Student: The target is a GCN5-related N-acetyltransferase from Catenulispora.

Target sequence: MGKVSYRYAHIEDLDAPTIYALLRLRQEVFIVEWGSSHLDIDGRDTEPSSVHLWAERDGDVLAAVRVVQESDDTLRIERLATRFGARGRGIAGRLLDYAVKMAGERRLLIDVPTALEPWAERFGFARAGDPFIAEGVQQVTMTH

Starting minibinder sequence: EPKYEGAAPLIFDPDFREAVREMVKGEEEVEIGNFLIRKLREEDGVEYYLVEYIDDDGEEREVYVAVKNNVYIIEDDN

Computed backbone of the complex, before any changes:
């Protein structure tokens, strides 16, 4: 079994097969598995400043996350998805660590289910507001 | 030996992005803005670069970057 490789690029530097694979993984996780009725491909994947960060093995995408720019000094992590068979291996945490490095001095935001707040805290995130309900799940915005 | 940890947070600098794009076209060395990028080697389609630049504090810095087909590859476990 090959090694997990971590990669990233701005949207304009991705070829069509790669962006297709990233979006297919999100569809598998959010729509098929989770049953979400919300629009996943929301127009932000192609913003000029958007960065796609992913893990792959033997050419197969195992996990993906999108980093979008909210302002000159603030980035947001969105659409974190891990293929069912690839969970429990620390891959999502590695993606989070790389996103933190990517942000540098910029503020980095993520919305997580409140049940995952302790997990996000292990990567240096702290609660940045009151919990709220989104898509039937209690969530909280966290900042790094 | 160097670790190819990726170019973050430089990837949001337009001069850096342009310099890397020129390197990917096949240049051995590119200087754009305050970035000097040199190709160190190539292995299995992956190009390995040394990036020298001046940070916001005026300090000279170096980072090692691995790129394949315009995609940054993180190799920080060696």
């Amino acid at each position: 079994m090959g090694k997990v490789s971590y990669r990233y690029a701005h949207i304009e530097d991705l070829d069509a097969p790669t962006i297709y694979a990233l979006l297919r993984l999100r569809q598998e996780v959010f729509i098929v598995e989770w049953g979400s009725s919300h629009l996943d491909i929301d127009g932000r994947d192609t913003e000029p400043s958007s960065v796609h960060l992913w893990a792959e093995r033997d050419g197969d995408v195992l996990a993906a996350v999108r980093v979008v720019q909210e302002s000159d000094d603030t980035l947001r992590i969105e659409r974190l998805a891990t293929r069912f068979g690839a969970r429990g291996r620390g891959i999502a945490g590695r993606l989070l660590d790389y996103a933190v490095k990517m942000a540098g001095e910029r503020r980095l935001l993520i919305d997580v289910p409140t049940a995952l707040e302790p997990w996000a805290e292990r990567f240096g995130f702290a609660r940045a507001g009151d919990p709220f309900i989104a898509e039937g799940v209690q969530q909280v915005t966290m900042t790094h | 030996e160097p670790k190819y940890e990726g170019a973050a947070p430089l990837i949001f600098d337009p001069d850096f992005r342009e310099a890397v794009r020129e390197m990917v076209k096949g240049e051995e060395e590119v200087e754009i803005g305050n970035f000097l990028i040199r190709k160190l080697r190539e292995e299995d389609g992956v190009e390995y670069y040394l990036v020298e630049y001046i940070d916001d504090d005026g300090e000279e810095r170096e980072v090692y970057v691995a790129v394949k087909n315009n995609v940054y590859i993180i190799e920080d476990d060696n």

All structures and binding effects here are computed, not measured.

In the binder, strand residue Ile73 rests against target Arg7. Is p.Ile73Asp predicted to strengthen the hold?

Tutor: No, predicted binding gets much weaker, although Asp73 forms a salt bridge with that arginine. Isoleucine suits a strand and can cover arginine's hydrocarbon stem, and the charge pair probably cannot replace those benefits.

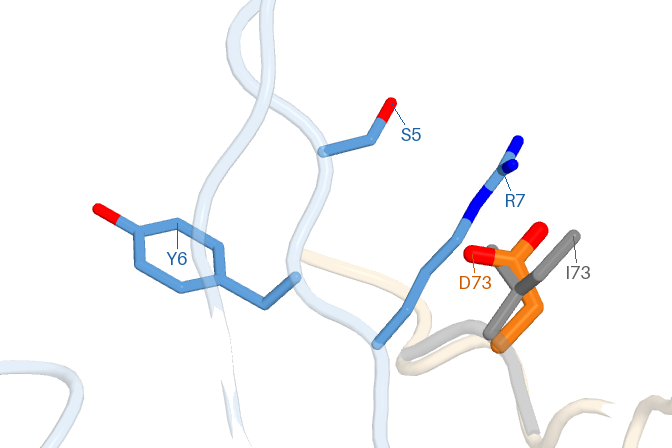
The p.Ile73Asp edit beside target Ser5, Tyr6 and Arg7, with the old side chain gray, the new one orange and target residues blue. These views use one predicted model apiece and draw its polar contacts as dashes; the description keeps to bonds found in a majority of the models.

Student: Binder Phe12 sits among target His10, Val51, Leu75, Met102 and Arg106, while Val71 touches target Arg7 and Trp54. With p.Phe12Glu and p.Val71Ile, is predicted binding up, down or flat?

Tutor: Down, sharply. Glu12 keeps only target Arg106, now through a salt bridge, while Ile71 retains valine's partners and adds target Leu14. Emptying a largely hydrophobic pocket is the likelier cause, though the edits are not separated.

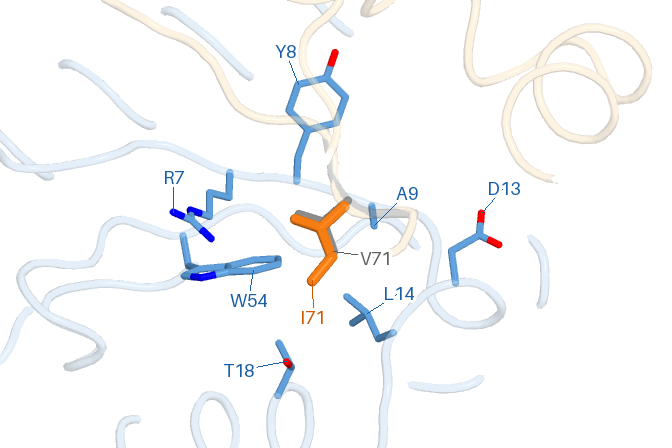
The p.Val71Ile edit near target Arg7, Leu14 and Trp54.

Student: Take p.Phe12Trp alone, in that same pocket. Is the prediction better, worse or a tie?

Tutor: Better, and this becomes the baseline. Trp12 contacts target Val51, Val67, Leu75 and Arg106, and hydrogen-bonds to the backbone of target Met102. The larger ring probably fills the pocket more fully, and its NH offers a donor that phenylalanine lacks.

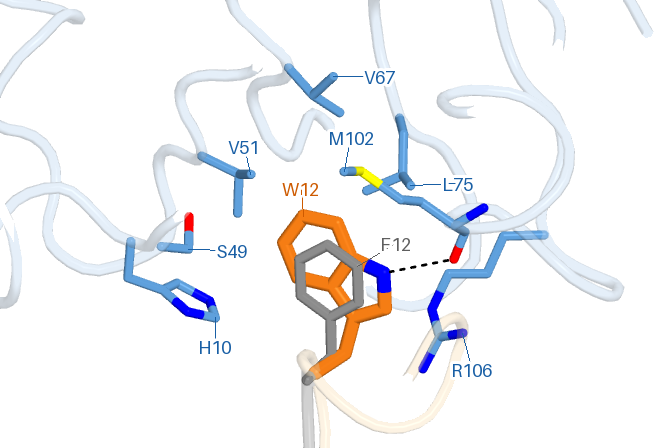
The p.Phe12Trp edit among target Val51, Val67, Leu75, Met102 and Arg106.

Student: Binder Arg17 lies against target His10 and forms a salt bridge with target Glu12; Asn70 touches target Asp13. Which way does predicted binding move with p.Arg17Lys and p.Asn70Val?

Tutor: Steeply downward. The complex cannot be modelled with confidence, so new contacts are unknown. Lysine keeps the charge but lacks arginine's flat, hydrogen-bonding tip, which may matter, though Val70 could also be responsible.

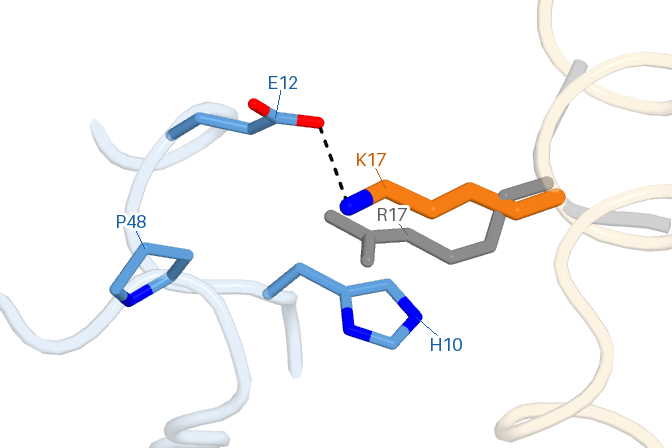
The p.Arg17Lys edit near target His10, Glu12 and Pro48.

Student: Binder Val71 meets target Arg7 and Trp54. Asp76 pairs with target Arg94 and hydrogen-bonds to target Tyr98. Are p.Val71Glu and p.Asp76Leu together predicted to be enhancing, neutral or detrimental?

Tutor: Strongly detrimental. Glu71 gains a salt bridge to target Arg7 and a hydrogen bond to target Thr18, but sits close to the target's acidic Asp15 and Glu56. Leu76 makes no lasting contact. Both repulsion and the lost aspartate interactions could contribute.

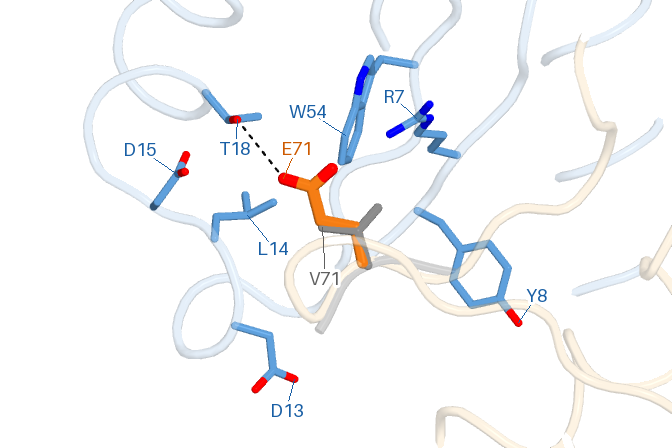
The p.Val71Glu edit near target Arg7, Asp15, Thr18 and Trp54.

Student: Does p.Ile73Ser with p.Asp76Leu tighten the modelled grip? The original residues contact target Arg7, and target Arg94 and Tyr98, respectively.

Tutor: No, the modelled grip is far weaker. Ser73 only grazes target Tyr6 and Arg7, and Leu76 again finds no steady partner. This fits a need for nonpolar bulk at binder position 73, but the share due to Leu76 is unknown.

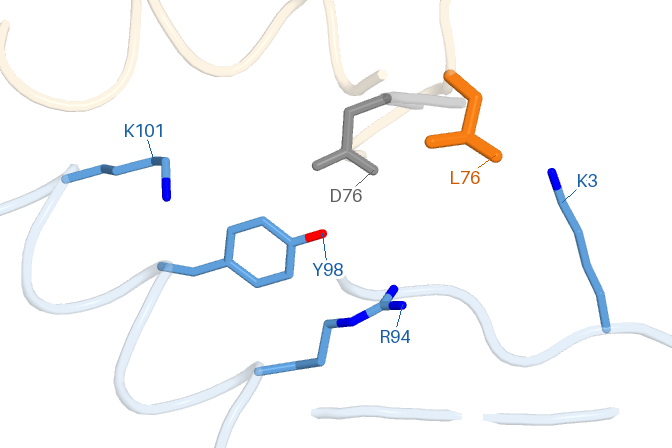
The p.Asp76Leu edit near target Arg94, Tyr98 and Lys101.

Student: Binder Ile74 makes a backbone hydrogen bond with target Tyr6 and nestles against target Tyr6, Tyr8 and Tyr98. Arg17 engages target His10 and Glu12. Up, down or flat for p.Arg17Gly with p.Ile74Lys?

Tutor: Far down in the prediction, with no reliable placement of the binder. Glycine removes the arginine side chain and can destabilize its helix, while lysine brings charge to an aromatic patch. Either might be enough.

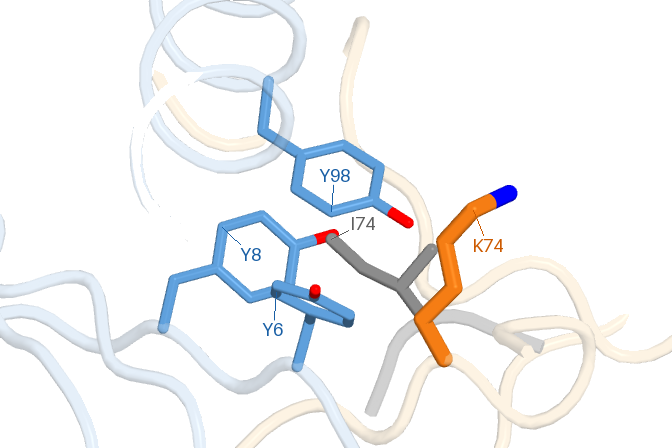
The p.Ile74Lys edit beside target Tyr6, Tyr8 and Tyr98.

Student: Binder Pro9 leans on target Gly104. Would you tag p.Pro9Asn better, worse or tie?

Tutor: A predicted tie, so the baseline stays. Asn9 merely brushes target Lys101, Met102, Gly104 and Arg106. The proline contact seems to contribute little.

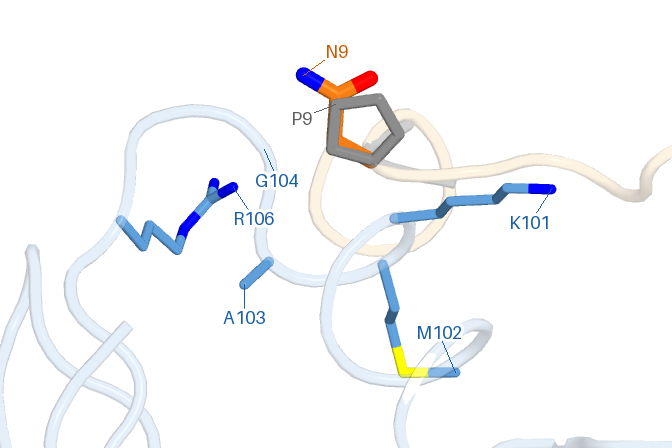
The p.Pro9Asn edit near target Lys101, Met102, Gly104 and Arg106.

Student: Binder Ile11 touches target Tyr8, Val51 and Met102, and its backbone hydrogen-bonds to target His10. In which direction does p.Ile11Val shift binding, if any?

Tutor: Downward: predicted binding deteriorates. Val11 keeps the hydrogen bond and target Tyr8 but loses target Val51 and Met102. Being one carbon shorter, it apparently cannot reach across this hydrophobic surface.

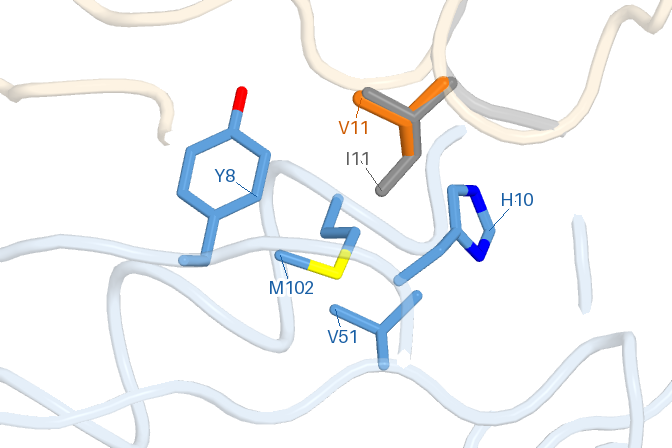
The p.Ile11Val edit among target Tyr8, His10, Val51 and Met102.

Student: Binder Gly6 hardly reaches target Tyr8, while Arg21 forms salt bridges with target Glu12 and Asp13. How would you classify p.Gly6Ile with p.Arg21Lys?

Tutor: Neutral for predicted affinity, and neither is kept. Ile6 settles against target Tyr8, Tyr98, Lys101 and Met102, while Lys21 holds target Glu12 but loses Asp13. A gain and a loss may cancel, or both may be unimportant.

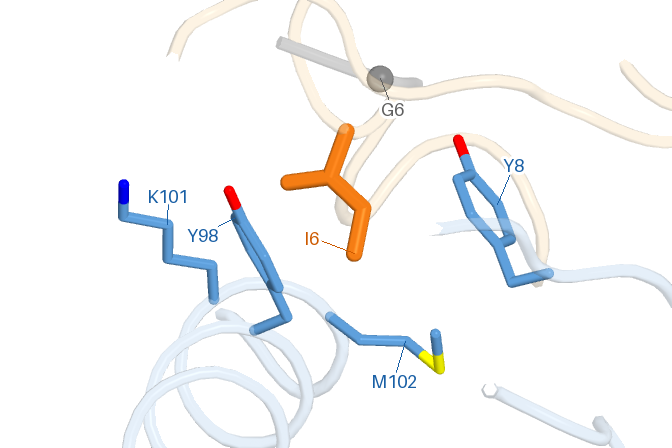
The p.Gly6Ile edit near target Tyr8, Tyr98, Lys101 and Met102.

Student: Binder Ala8 now only skims target Tyr8, Lys101 and Met102, and Glu47 has no steady contact. Do p.Ala8Leu and p.Glu47Gln strengthen binding?

Tutor: Yes, they are predicted to, and both join the baseline. Leu8 fits against those target residues and Tyr98, and binder Glu5 gains a salt bridge to target Lys101. Gln47 stays off the interface. Leucine's added hydrophobic contact is a plausible explanation, but it is not tested alone.

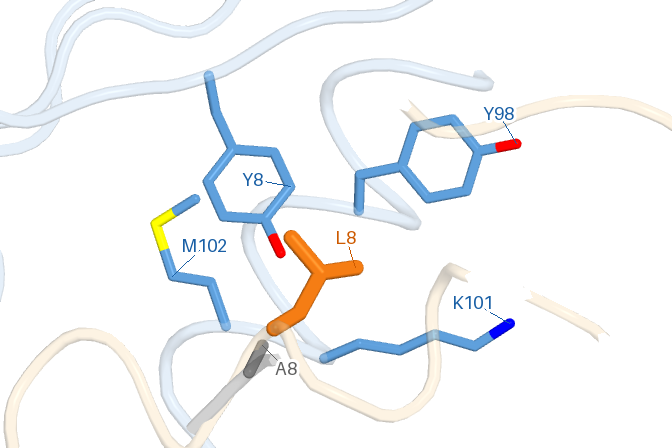
The p.Ala8Leu edit near target Tyr8, Tyr98, Lys101 and Met102.

Student: Binder Tyr4 has no regular partner on the target, whereas Arg21 pairs with target Glu12 and Asp13. Up, down or flat for p.Tyr4Ile with p.Arg21Pro?

Tutor: Predicted binding goes down. Neither new residue keeps in touch with the target. Proline gives up the salt bridges and may distort its helix, although an indirect effect of Ile4 remains possible.

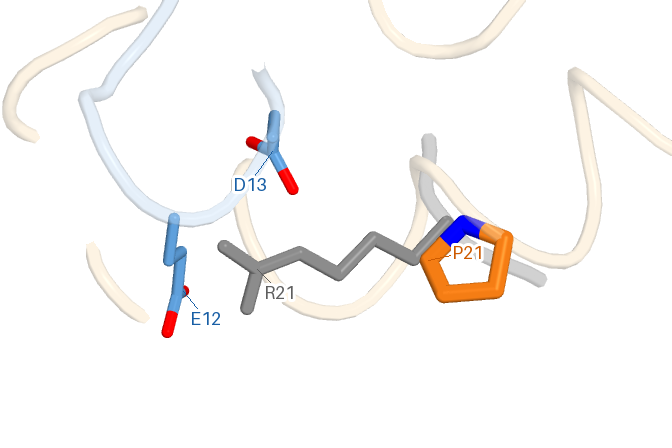
The p.Arg21Pro edit beside target Glu12 and Asp13.

Student: Binder Leu8 covers target Tyr8, Tyr98, Lys101 and Met102. Tyr72 rests on target Tyr8, and their backbones hydrogen-bond. Better, worse or tie for p.Leu8Arg with p.Tyr72Gly?

Tutor: Much worse, as modelled. Arg8 loses the target tyrosines and puts positive charge near target Lys101, whose salt bridge to binder Glu5 disappears. Gly72 keeps only the backbone bond. Both edits uncover target Tyr8, which may add to the cost of repulsion.

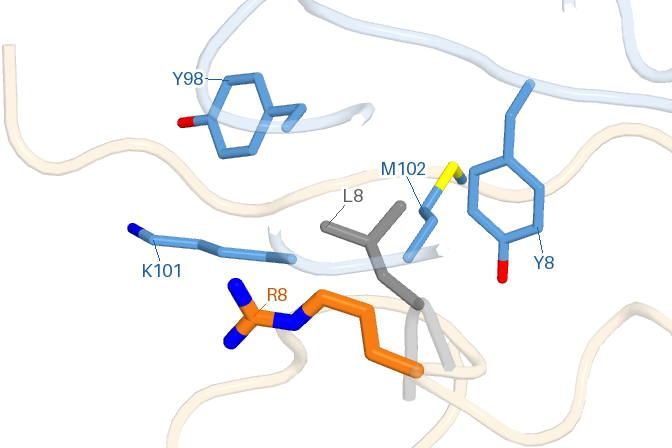
The p.Leu8Arg edit near target Tyr8, Tyr98, Lys101 and Met102.

Student: Binder Pro9 now lightly brushes target Lys101, Met102 and Gly104. Trp12 fills its pocket and bonds to the target Met102 backbone. Which direction for p.Pro9Gly with p.Trp12Phe?

Tutor: Downward in predicted binding. Gly9 stays marginal, while Phe12 regains target His10 but loses Val67 and the hydrogen bond. The earlier single edit favoring tryptophan points to position 12, though glycine may also loosen the helix.

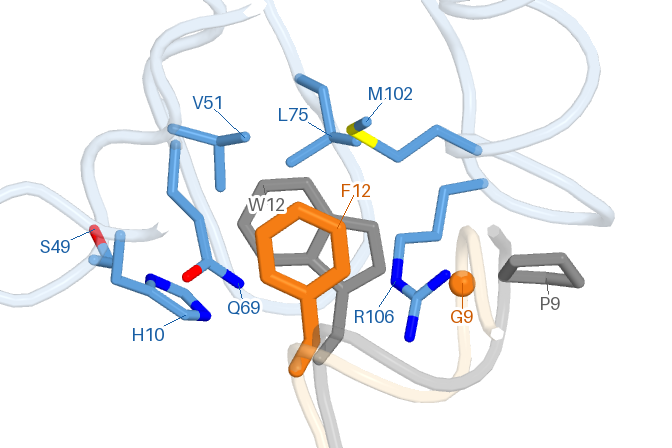
The p.Trp12Phe and p.Pro9Gly edits, with target His10, Val51, Leu75, Met102 and Arg106.

Student: In the binder's loops, Asn69 just grazes target Asp13, and Glu75 makes no lasting contact. Is p.Asn69Gly with p.Glu75Ile enhancing, neutral or detrimental?

Tutor: Enhancing, by prediction, and both enter the baseline. Neither new residue touches the target consistently, so contacts do not explain the gain. Glycine might ease a turn, and isoleucine might favor an extended backbone.

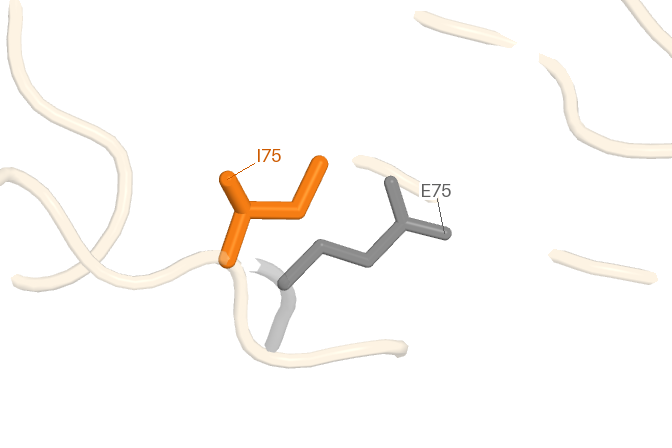
The p.Glu75Ile edit, with no target residue close enough to be drawn.

Student: Binder Arg17 rests against and hydrogen-bonds to target His10, and pairs with target Glu12. Does p.Arg17Gln strengthen the hold?

Tutor: No, predicted binding is far weaker, and no trustworthy arrangement emerges. This edit stands alone, so the loss traces to position 17. Glutamine is shorter and uncharged. With the lysine and glycine variants, this suggests that arginine's charge and shape may both matter.

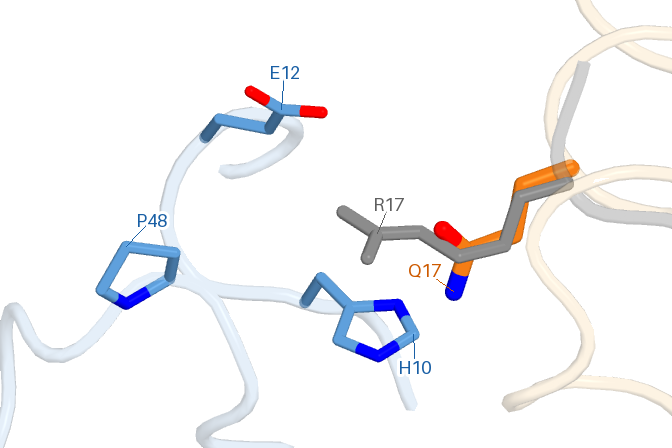
The p.Arg17Gln variant laid onto the earlier design's pose, near target His10, Glu12 and Pro48.

Student: Which design comes out best overall?

Tutor: The baseline carrying p.Ala8Leu, p.Phe12Trp, p.Glu47Gln, p.Asn69Gly and p.Glu75Ile. It is predicted to bind far better than the starting design, with a confidently modelled interface.

Its sequence: EPKYEGALPLIWDPDFREAVREMVKGEEEVEIGNFLIRKLREEDGVQYYLVEYIDDDGEEREVYVAVKGNVYIIIDDN

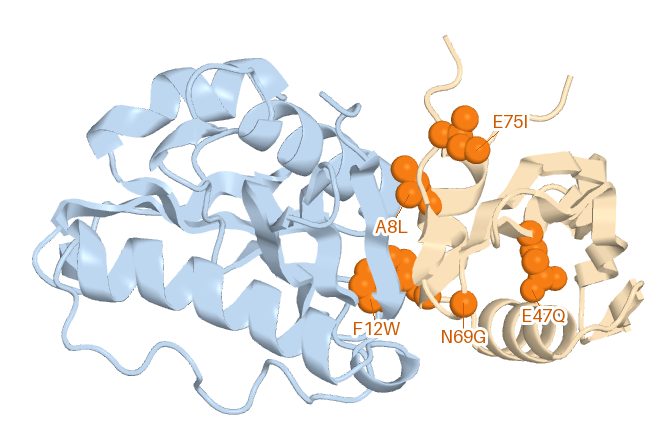
The whole final complex, with the target pale blue, the binder pale orange and side chains that differ from the start as orange spheres.

Student: What does this target want from a binder?

Tutor: The predictions favor hydrophobic side chains that fill the surface around target Tyr8, Val51 and Met102. Single edits support tryptophan over phenylalanine at binder position 12 and isoleucine over valine at 11. Leucine at 8 also looks useful, while position 9 tolerates asparagine.

They favor arginine at binder position 17, facing target His10 and Glu12, and less certainly a positive residue at 21. Along the target's Tyr6 to Tyr8 strand, they favor backbone pairing supported by the binder's nonpolar or aromatic Val71, Tyr72, Ile73 and Ile74, with Asp76 reaching target Arg94. Of those, only Ile73 is tested alone. Gln47, Gly69 and Ile75 accompany predicted gains without direct contact.

The predictions argue against replacing Arg17, shrinking the hydrophobic anchors, or placing like charges near target Lys101, Asp15 or Glu56. Avoid trading nonpolar contact for a salt bridge, too: every variant that does so, at binder position 12, 71 or 73, is predicted to bind much more weakly.